Designing a minibinder against an IDEAL domain protein

The starting design is a 90-residue minibinder that lays its first and third helices against the helices of its target, an IDEAL domain-containing protein from Neobacillus.

Target sequence: MRKSVKTDQQIRFILSLIKENTDHYETQADKVNKWIKMSILSLKQTDISLLEELRDEYYQKASAQKQTAKELQKTLEMYYDNQNYYHFLNEHSYIKT

Starting binder: SRRRFSAFHALKQAKRISDFVKEAEEDDDDDDEASPPIKPLLKIVKDLVKFILDNYDDDNDEAPVKPIEKALTKIISVLVKLLAVILRRQ

In silico complex, binder last:
């Protein structure tokens, strides 16, 4: 039981790292987007396009981190199902039959 | 500066990850050879954390932000693998 509590804390820590990194990238993208809006009448279109590319790169990095979190969550759901003795027996009895 | 702010983010996360590694090493410091991948994975994380800490410079806006961000991303990838190993042991 104590190892299970420690493992839950390790899981929560890793998920929090992913969330913090995702939030960081979204915050950076939002700041660039605000800069675009404040500058749209004063900067050249080529400069605006570069800022749009930077904004989109940050949003793409945030999306990639969200996908990593989804994949980890799917792994965790499989682990808990496999650790449940009743669910584990159902999966293996199907294979045996 | 966006570069300084991004490097500072990685620094903060690296310090939290350093504490995690120290706790993981303290619990896994015996001669348990049944799961050898945990110690090599912790060493990779530890080395990448050291890289971030050694290369952060709060006085220099020209700090290597992109390598620091890549190191943080790699750490997260390795920690996900480490967690999968831990879960299989249970």
């Amino acid at each position: 039981m104590r190892k299970s509590v420690k493992t839950d804390q390790q899981i929560r820590f890793i998920l929090s790292l992913i969330k913090e990194n995702t939030d960081h990238y979204e915050t950076q993208a939002d700041k660039v987007n605000k800069w675009i809006k404040m500058s749209i009448l004063s900067l050249k279109q080529t400069d605006i396009s570069l800022l749009e590319e930077l904004r989109d790169e940050y949003y793409q990095k945030a999306s990639a981190q969200k996908q990593t979190a989804k994949e980890l969550q799917k792994t965790l759901e499989m682990y808990y199902d496999n650790q449940n003795y009743y669910h584990f027996l159902n999966e293996h009895s199907y294979i045996k039959t | 500066s966006r570069r300084r702010f991004s490097a500072f983010h990685a620094l903060k996360q690296a310090k939290r990850i350093s504490d995690f590694v120290k706790e993981a090493e303290e619990d896994d410091d015996d001669d348990d050879e049944a799961s050898p991948p945990i110690k090599p994975l912790l060493k990779i994380v530890k080395d990448l954390v050291k890289f971030i800490l050694d290369n952060y410079d709060d006085d220099n806006d020209e700090a290597p932000v992109k390598p620091i961000e890549k190191a943080l991303t790699k750490i997260i990838s390795v920690l996900v693998k480490l967690l999968a190993v831990i879960l299989r042991r249970q």

The binder's helix 1 runs from target W35 past H24 and F13 to K6, mixing polar and nonpolar contacts. Helix 3 presents mostly hydrophobic side chains to target I11, I14, I18, L72 and Y79. All structures and binding changes here are computed predictions, not measurements. Each mutant is made from, and compared with, the best design so far, called the parent sequence.

Problem. Binder R2, in helix 1, rests on target W35, and binder L79, in helix 3, on target I14. What do R2Y and L79R do?

Solution. They are predicted to weaken binding greatly, and both are dropped. No reliable pose emerges, but placing a charge against hydrophobic target I14 is a plausible cause.

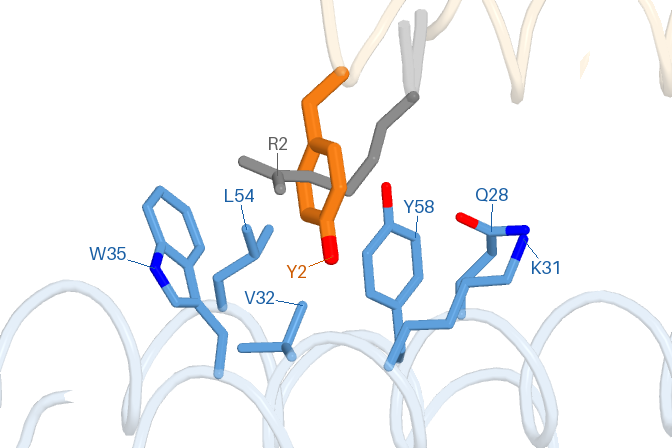
R2Y near target W35 and Y58, with the old side chain gray, the new one orange and target residues blue. In every panel, a dashed line is a polar contact in that particular model; the text goes by what most predictions agree on, which may be fewer bonds.

Problem. Binder Q90, at the chain's end, hydrogen-bonds to target T7 and touches target Y79. What if Q90E accompanies L79P, at the contact with target I14?

Solution. The modelled interface deteriorates severely, leaving no trustworthy pose, and the parent sequence stays. Proline may disrupt helix 3, though the two effects cannot be separated.

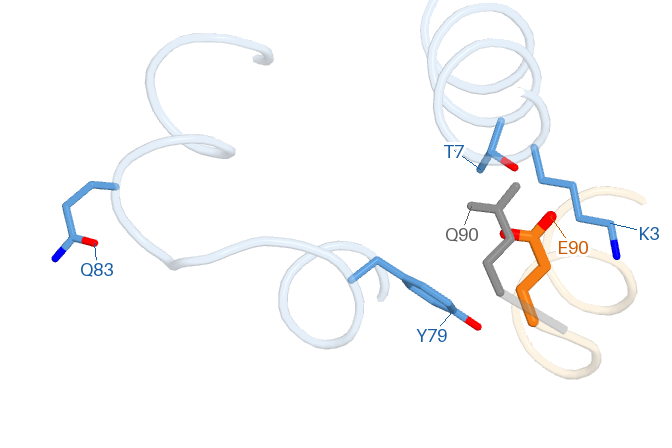
Q90E near target T7 and Y79.

Problem. Binder F20 lies against target Q10 and F13, and binder L87 against target Y79. How do F20H and L87N fare?

Solution. The pair is expected to hurt and is discarded. Both new residues keep their neighbors, and H20 hydrogen-bonds to target Q10, but binder D27 loses its salt bridge to target K6. Polar replacements probably cover the target's aromatic rings less well.

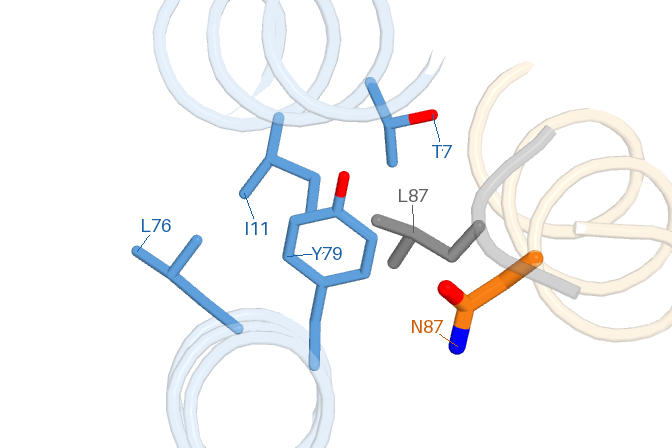
L87N near target L76 and Y79.

Problem. Early in helix 1, binder F5 packs against target H24 and Q28, while binder S6 only grazes those two and target Y58. What follows from F5E and S6N?

Solution. The modelled interface improves, and both changes enter the parent sequence. E5 hydrogen-bonds to target Q28 and forms a salt bridge with target K31, while N6 hydrogen-bonds to target H24 and Y58. Binder Q13 also gains bonds to target N21 and the target's L17 backbone. This patch seems to reward polar partners long enough to reach it.

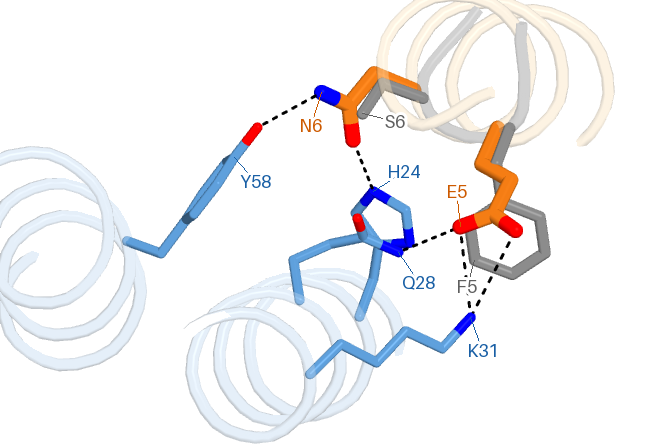
F5E and S6N near target H24, Q28, K31 and Y58.

Problem. Binder H9 touches target E20 and H24 and hydrogen-bonds to target N21; binder loop residue E33 has no lasting contact. What about H9F with E33A?

Solution. Predicted binding is essentially unchanged, so neither is kept. F9 contacts the same target residues, and A33 stays out of the interface. Ring packing may offset the missing hydrogen bond.

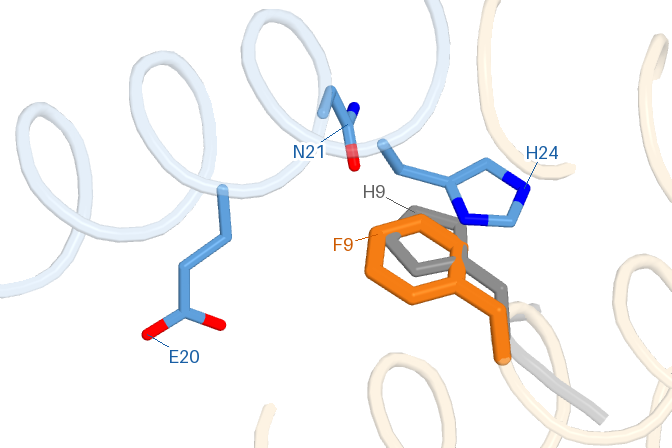
H9F near target E20, N21 and H24.

Problem. Binder L87 now touches target Y79 and Y80. What happens when L87M joins H9F, opposite target N21?

Solution. The modelled interface holds about level, and the parent sequence stands. F9 packs as before, while M87 meets target T75, L76 and Y79, apparently trading one hydrophobic fit for another.

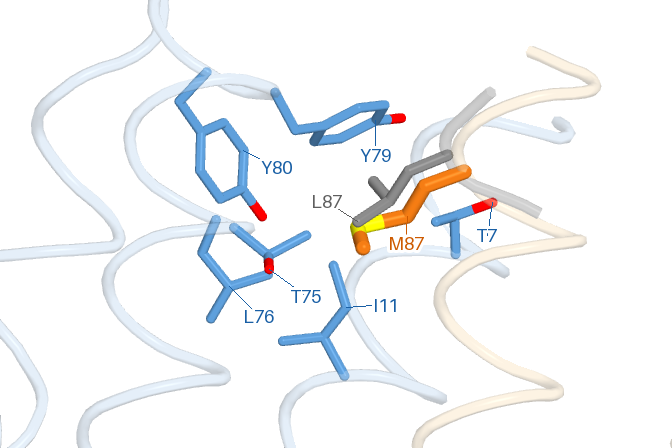
L87M near target T75, L76, Y79 and Y80.

Problem. Binder E5 engages target Q28 and K31, whereas binder E23 scarcely reaches target K6. What is the effect of E5P and E23D?

Solution. They are expected neither to help nor to hurt, and are left behind. P5 rests on target Q28 without the salt bridge, and D23 remains marginal. Proline is often tolerated near a helix's start, and added contacts from binder Q13 may compensate.

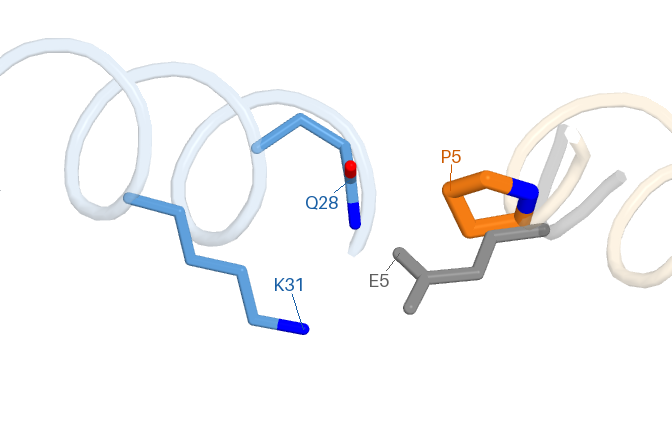
E5P near target Q28 and K31.

Problem. Binder R16 touches target F13, hydrogen-bonds to target S16 and pairs with target E20. Binder L83 sits among target I11, I14 and L72. Where do R16E and L83N lead?

Solution. This mutant is predicted to destabilize the complex and is set aside. E16 faces the like charge of target E20, and N83 retains only target I11. Either repulsion or lost hydrophobic packing could be responsible.

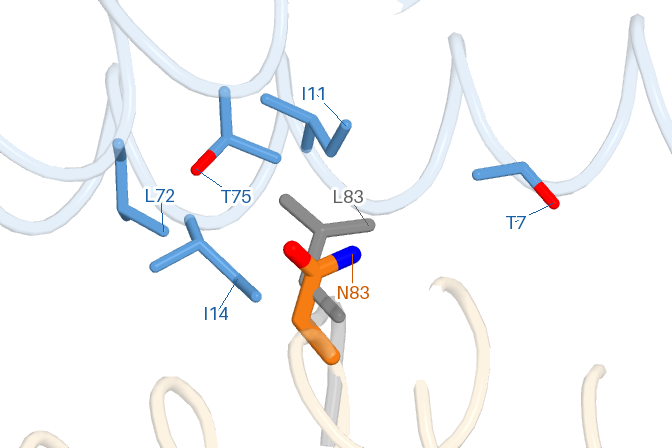
L83N near target I11, I14 and L72.

Problem. Binder I17 leans on target L17, and binder H9 on target E20, N21 and H24. How does the complex respond to H9Y and I17W?

Solution. Binding is predicted to weaken sharply, so neither change survives. The larger rings may crowd helix 1 away from the target, but there is no dependable pose to confirm it.

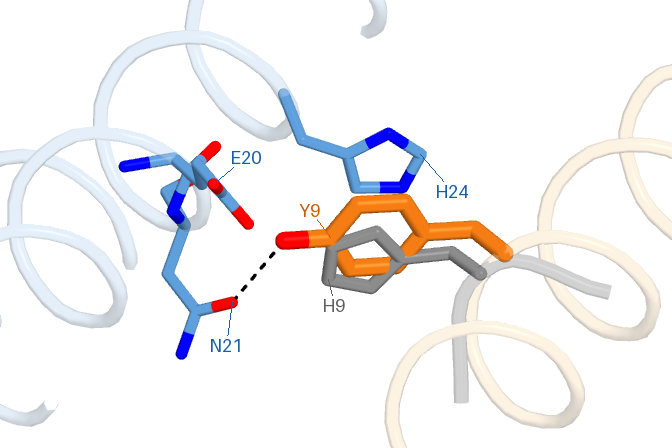
H9Y near target E20, N21 and H24.

Problem. Binder Q13 hydrogen-bonds to target N21 and the target's L17 backbone, and binder D27 pairs with target K6. What do Q13I and D27E bring?

Solution. The modelled interface deteriorates, and the parent sequence remains. I13 touches target L17 and E20 without hydrogen bonds, and E27 touches target K6 without a salt bridge. Packing alone seems a poor substitute for these polar links.

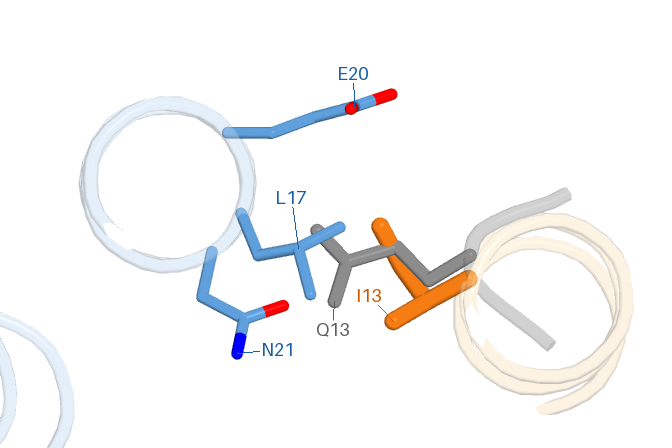
Q13I near target L17, E20 and N21.

Problem. Binder A24 skims target Q10, and binder E69, in helix 3, forms a salt bridge with target K61. What comes of A24L with E69D?

Solution. Predicted stability hardly moves, and neither is adopted. L24 stays peripheral, while D69 keeps the bridge and adds a hydrogen bond to target Y25. Binder L83 loses target L72, perhaps cancelling that gain.

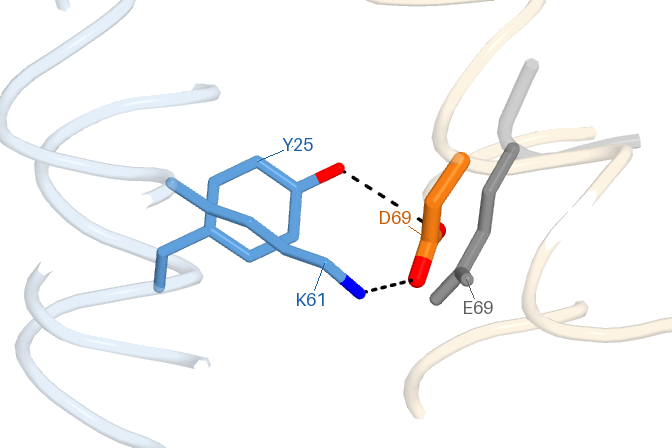
E69D near target Y25 and K61.

Problem. Binder H9 bonds to target N21, and binder L83 contacts target I11, I14 and L72. What should we expect from H9T and L83K?

Solution. They are expected to hurt badly and are rejected. No pose is reliable, but burying lysine's charge in a hydrophobic cluster would be costly, and the shorter threonine may contribute.

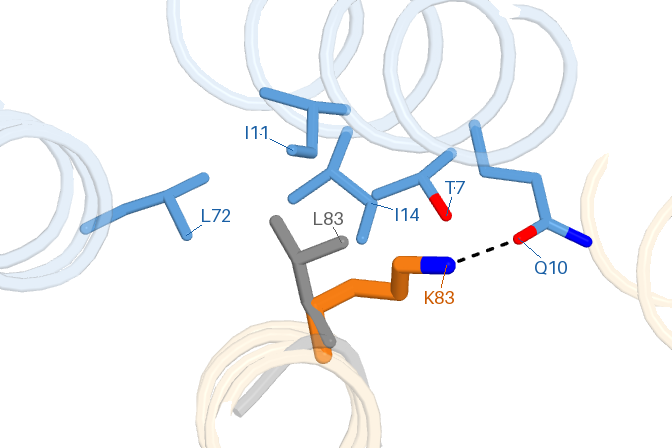
L83K near target I11, I14 and L72.

Problem. Binder F20 covers target Q10 and F13, with binder E23 at the fringe of target K6. How do F20D and E23T perform?

Solution. The mutant is predicted to destabilize the complex greatly and is dropped. D20 leaves target F13 to bond with target K6 and Q10, and T23 makes no stable contact. The binder shifts, and its E5 loses target Q28 and K31. The aromatic ring probably helps hold helix 1 in register.

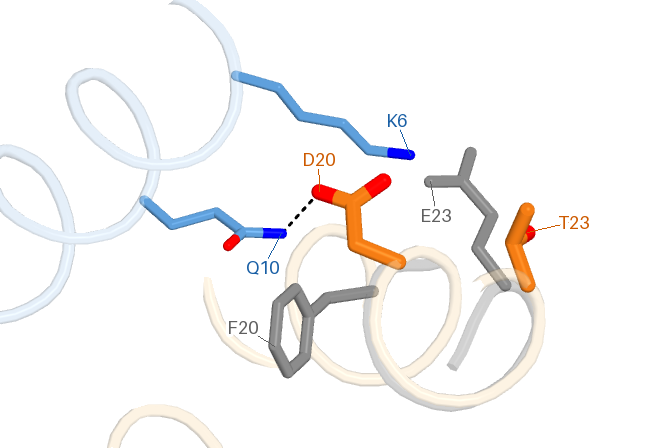
F20D and E23T near target K6 and Q10, with the old binder laid onto the new pose.

Problem. Binder R2 now lies on target Y58, and binder L72 only brushes target N21. What results from R2L and L72N?

Solution. Together they are predicted to strengthen binding, and both join the parent sequence. L2 packs against target K31 while its backbone hydrogen-bonds to target Q28, and N72 hydrogen-bonds to target N21. Binder N6 and Q13 add bonds to target Q28 and E20, respectively. Removing a positive charge near a lysine and extending the polar network may both contribute.

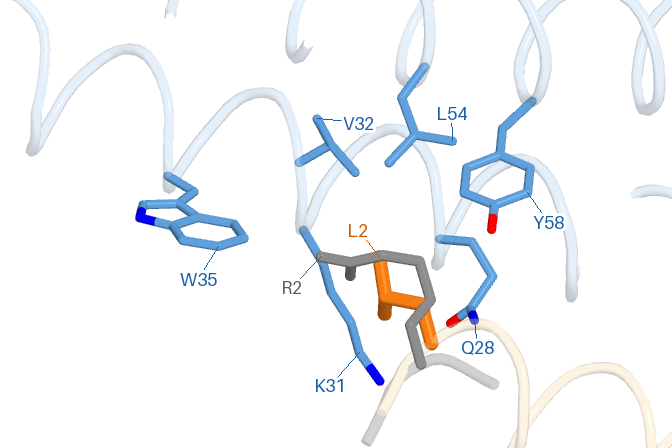
R2L near target Q28, K31 and Y58.

Problem. Binder L2 meets target Q28 and K31, and binder H9 meets target E20, N21 and H24. What about L2R with H9Q?

Solution. This pair is expected to hurt and is not retained. R2 contacts target Q28, K31 and Y58, but binder E5 loses its salt bridge, and Q9 no longer touches target E20. Arginine may disturb the neighboring network, though losing the ring at position 9 could also matter.

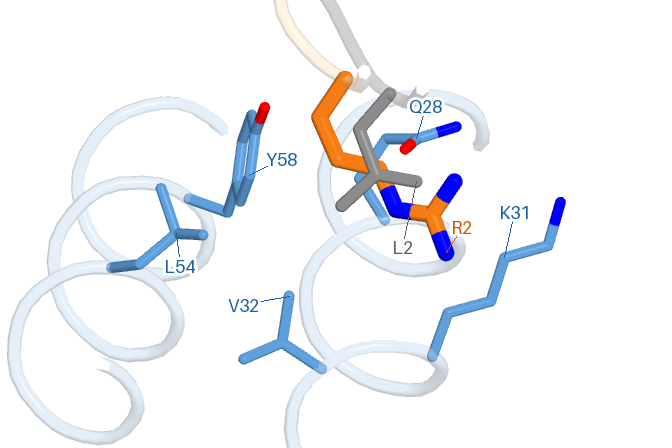
L2R near target Q28, K31 and Y58.

Problem. Binder R16 rests on target F13 and pairs with target E20, while binder E23 hardly meets target K6. What do the charge reversals R16E and E23R do?

Solution. Predicted binding stays about the same, and the parent sequence is kept. E16 still touches target F13 despite the nearby negative charge, and R23 remains peripheral. This suggests that L83N was the main liability in the earlier R16E mutant.

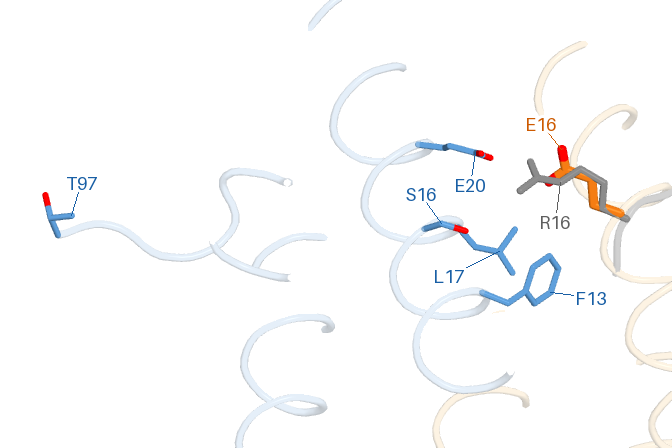
R16E near target F13 and E20.

Problem. Binder H9 bonds to target N21, and binder R16 to target E20. How does H9F with R16K compare?

Solution. The modelled interface is about as good as before, and neither change is taken. K16 preserves the salt bridge, and F9 packs against target E20, N21 and H24, perhaps offsetting binder N72's lost hydrogen bond.

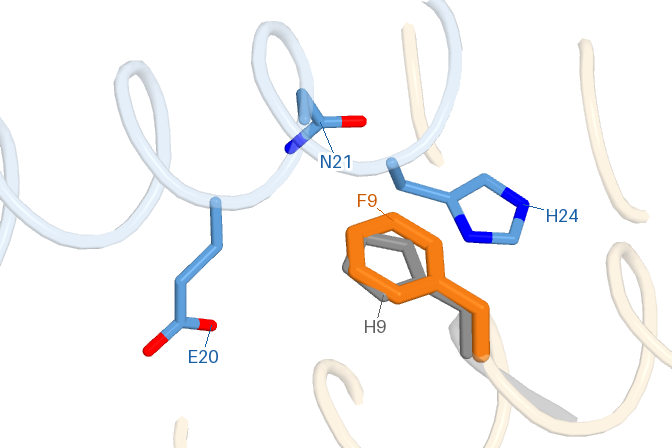
H9F beside target E20, N21 and H24.

The best design overall carries R2L, F5E, S6N and L72N. Its interface is confidently modelled, and it is predicted to bind far more strongly than the starting design.

Final binder: SLRRENAFHALKQAKRISDFVKEAEEDDDDDDEASPPIKPLLKIVKDLVKFILDNYDDDNDEAPVKPIEKANTKIISVLVKLLAVILRRQ

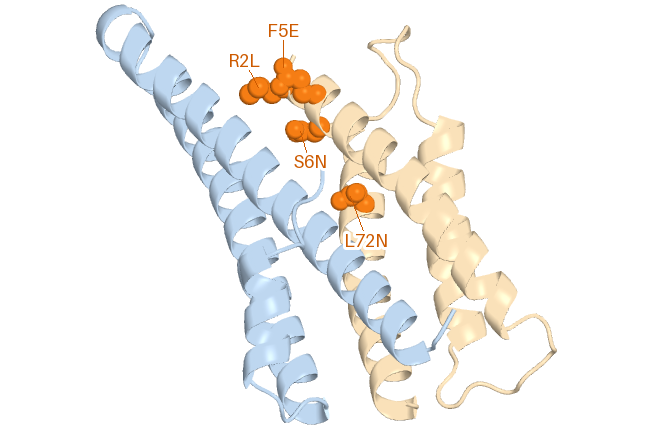
The final complex, with the target pale blue, the binder pale orange and side chains that differ from the start as orange spheres.

What does this target want? Along binder helix 3, the predictions favor hydrophobic residues at 76, 79, 83 and 87, covering target I11, I14, I18, L72 and Y79. On helix 1, they favor isoleucine at 17 and phenylalanine at 20 against target F13, with aspartate at 27 facing target K6. From target E20 to K31, they favor polar partners, namely binder E5, N6, Q13 and N72, alongside leucine at 2 and histidine or phenylalanine at 9. Binder positions 5, 16 and 23 allow some variety.

Because the changes come in pairs, individual blame remains an inference. Still, the predictions argue against charge or proline at binder position 79, polar or charged residues at 20, 83 and 87, a bulky ring at 17, and giving up the hydrogen bonds at 13.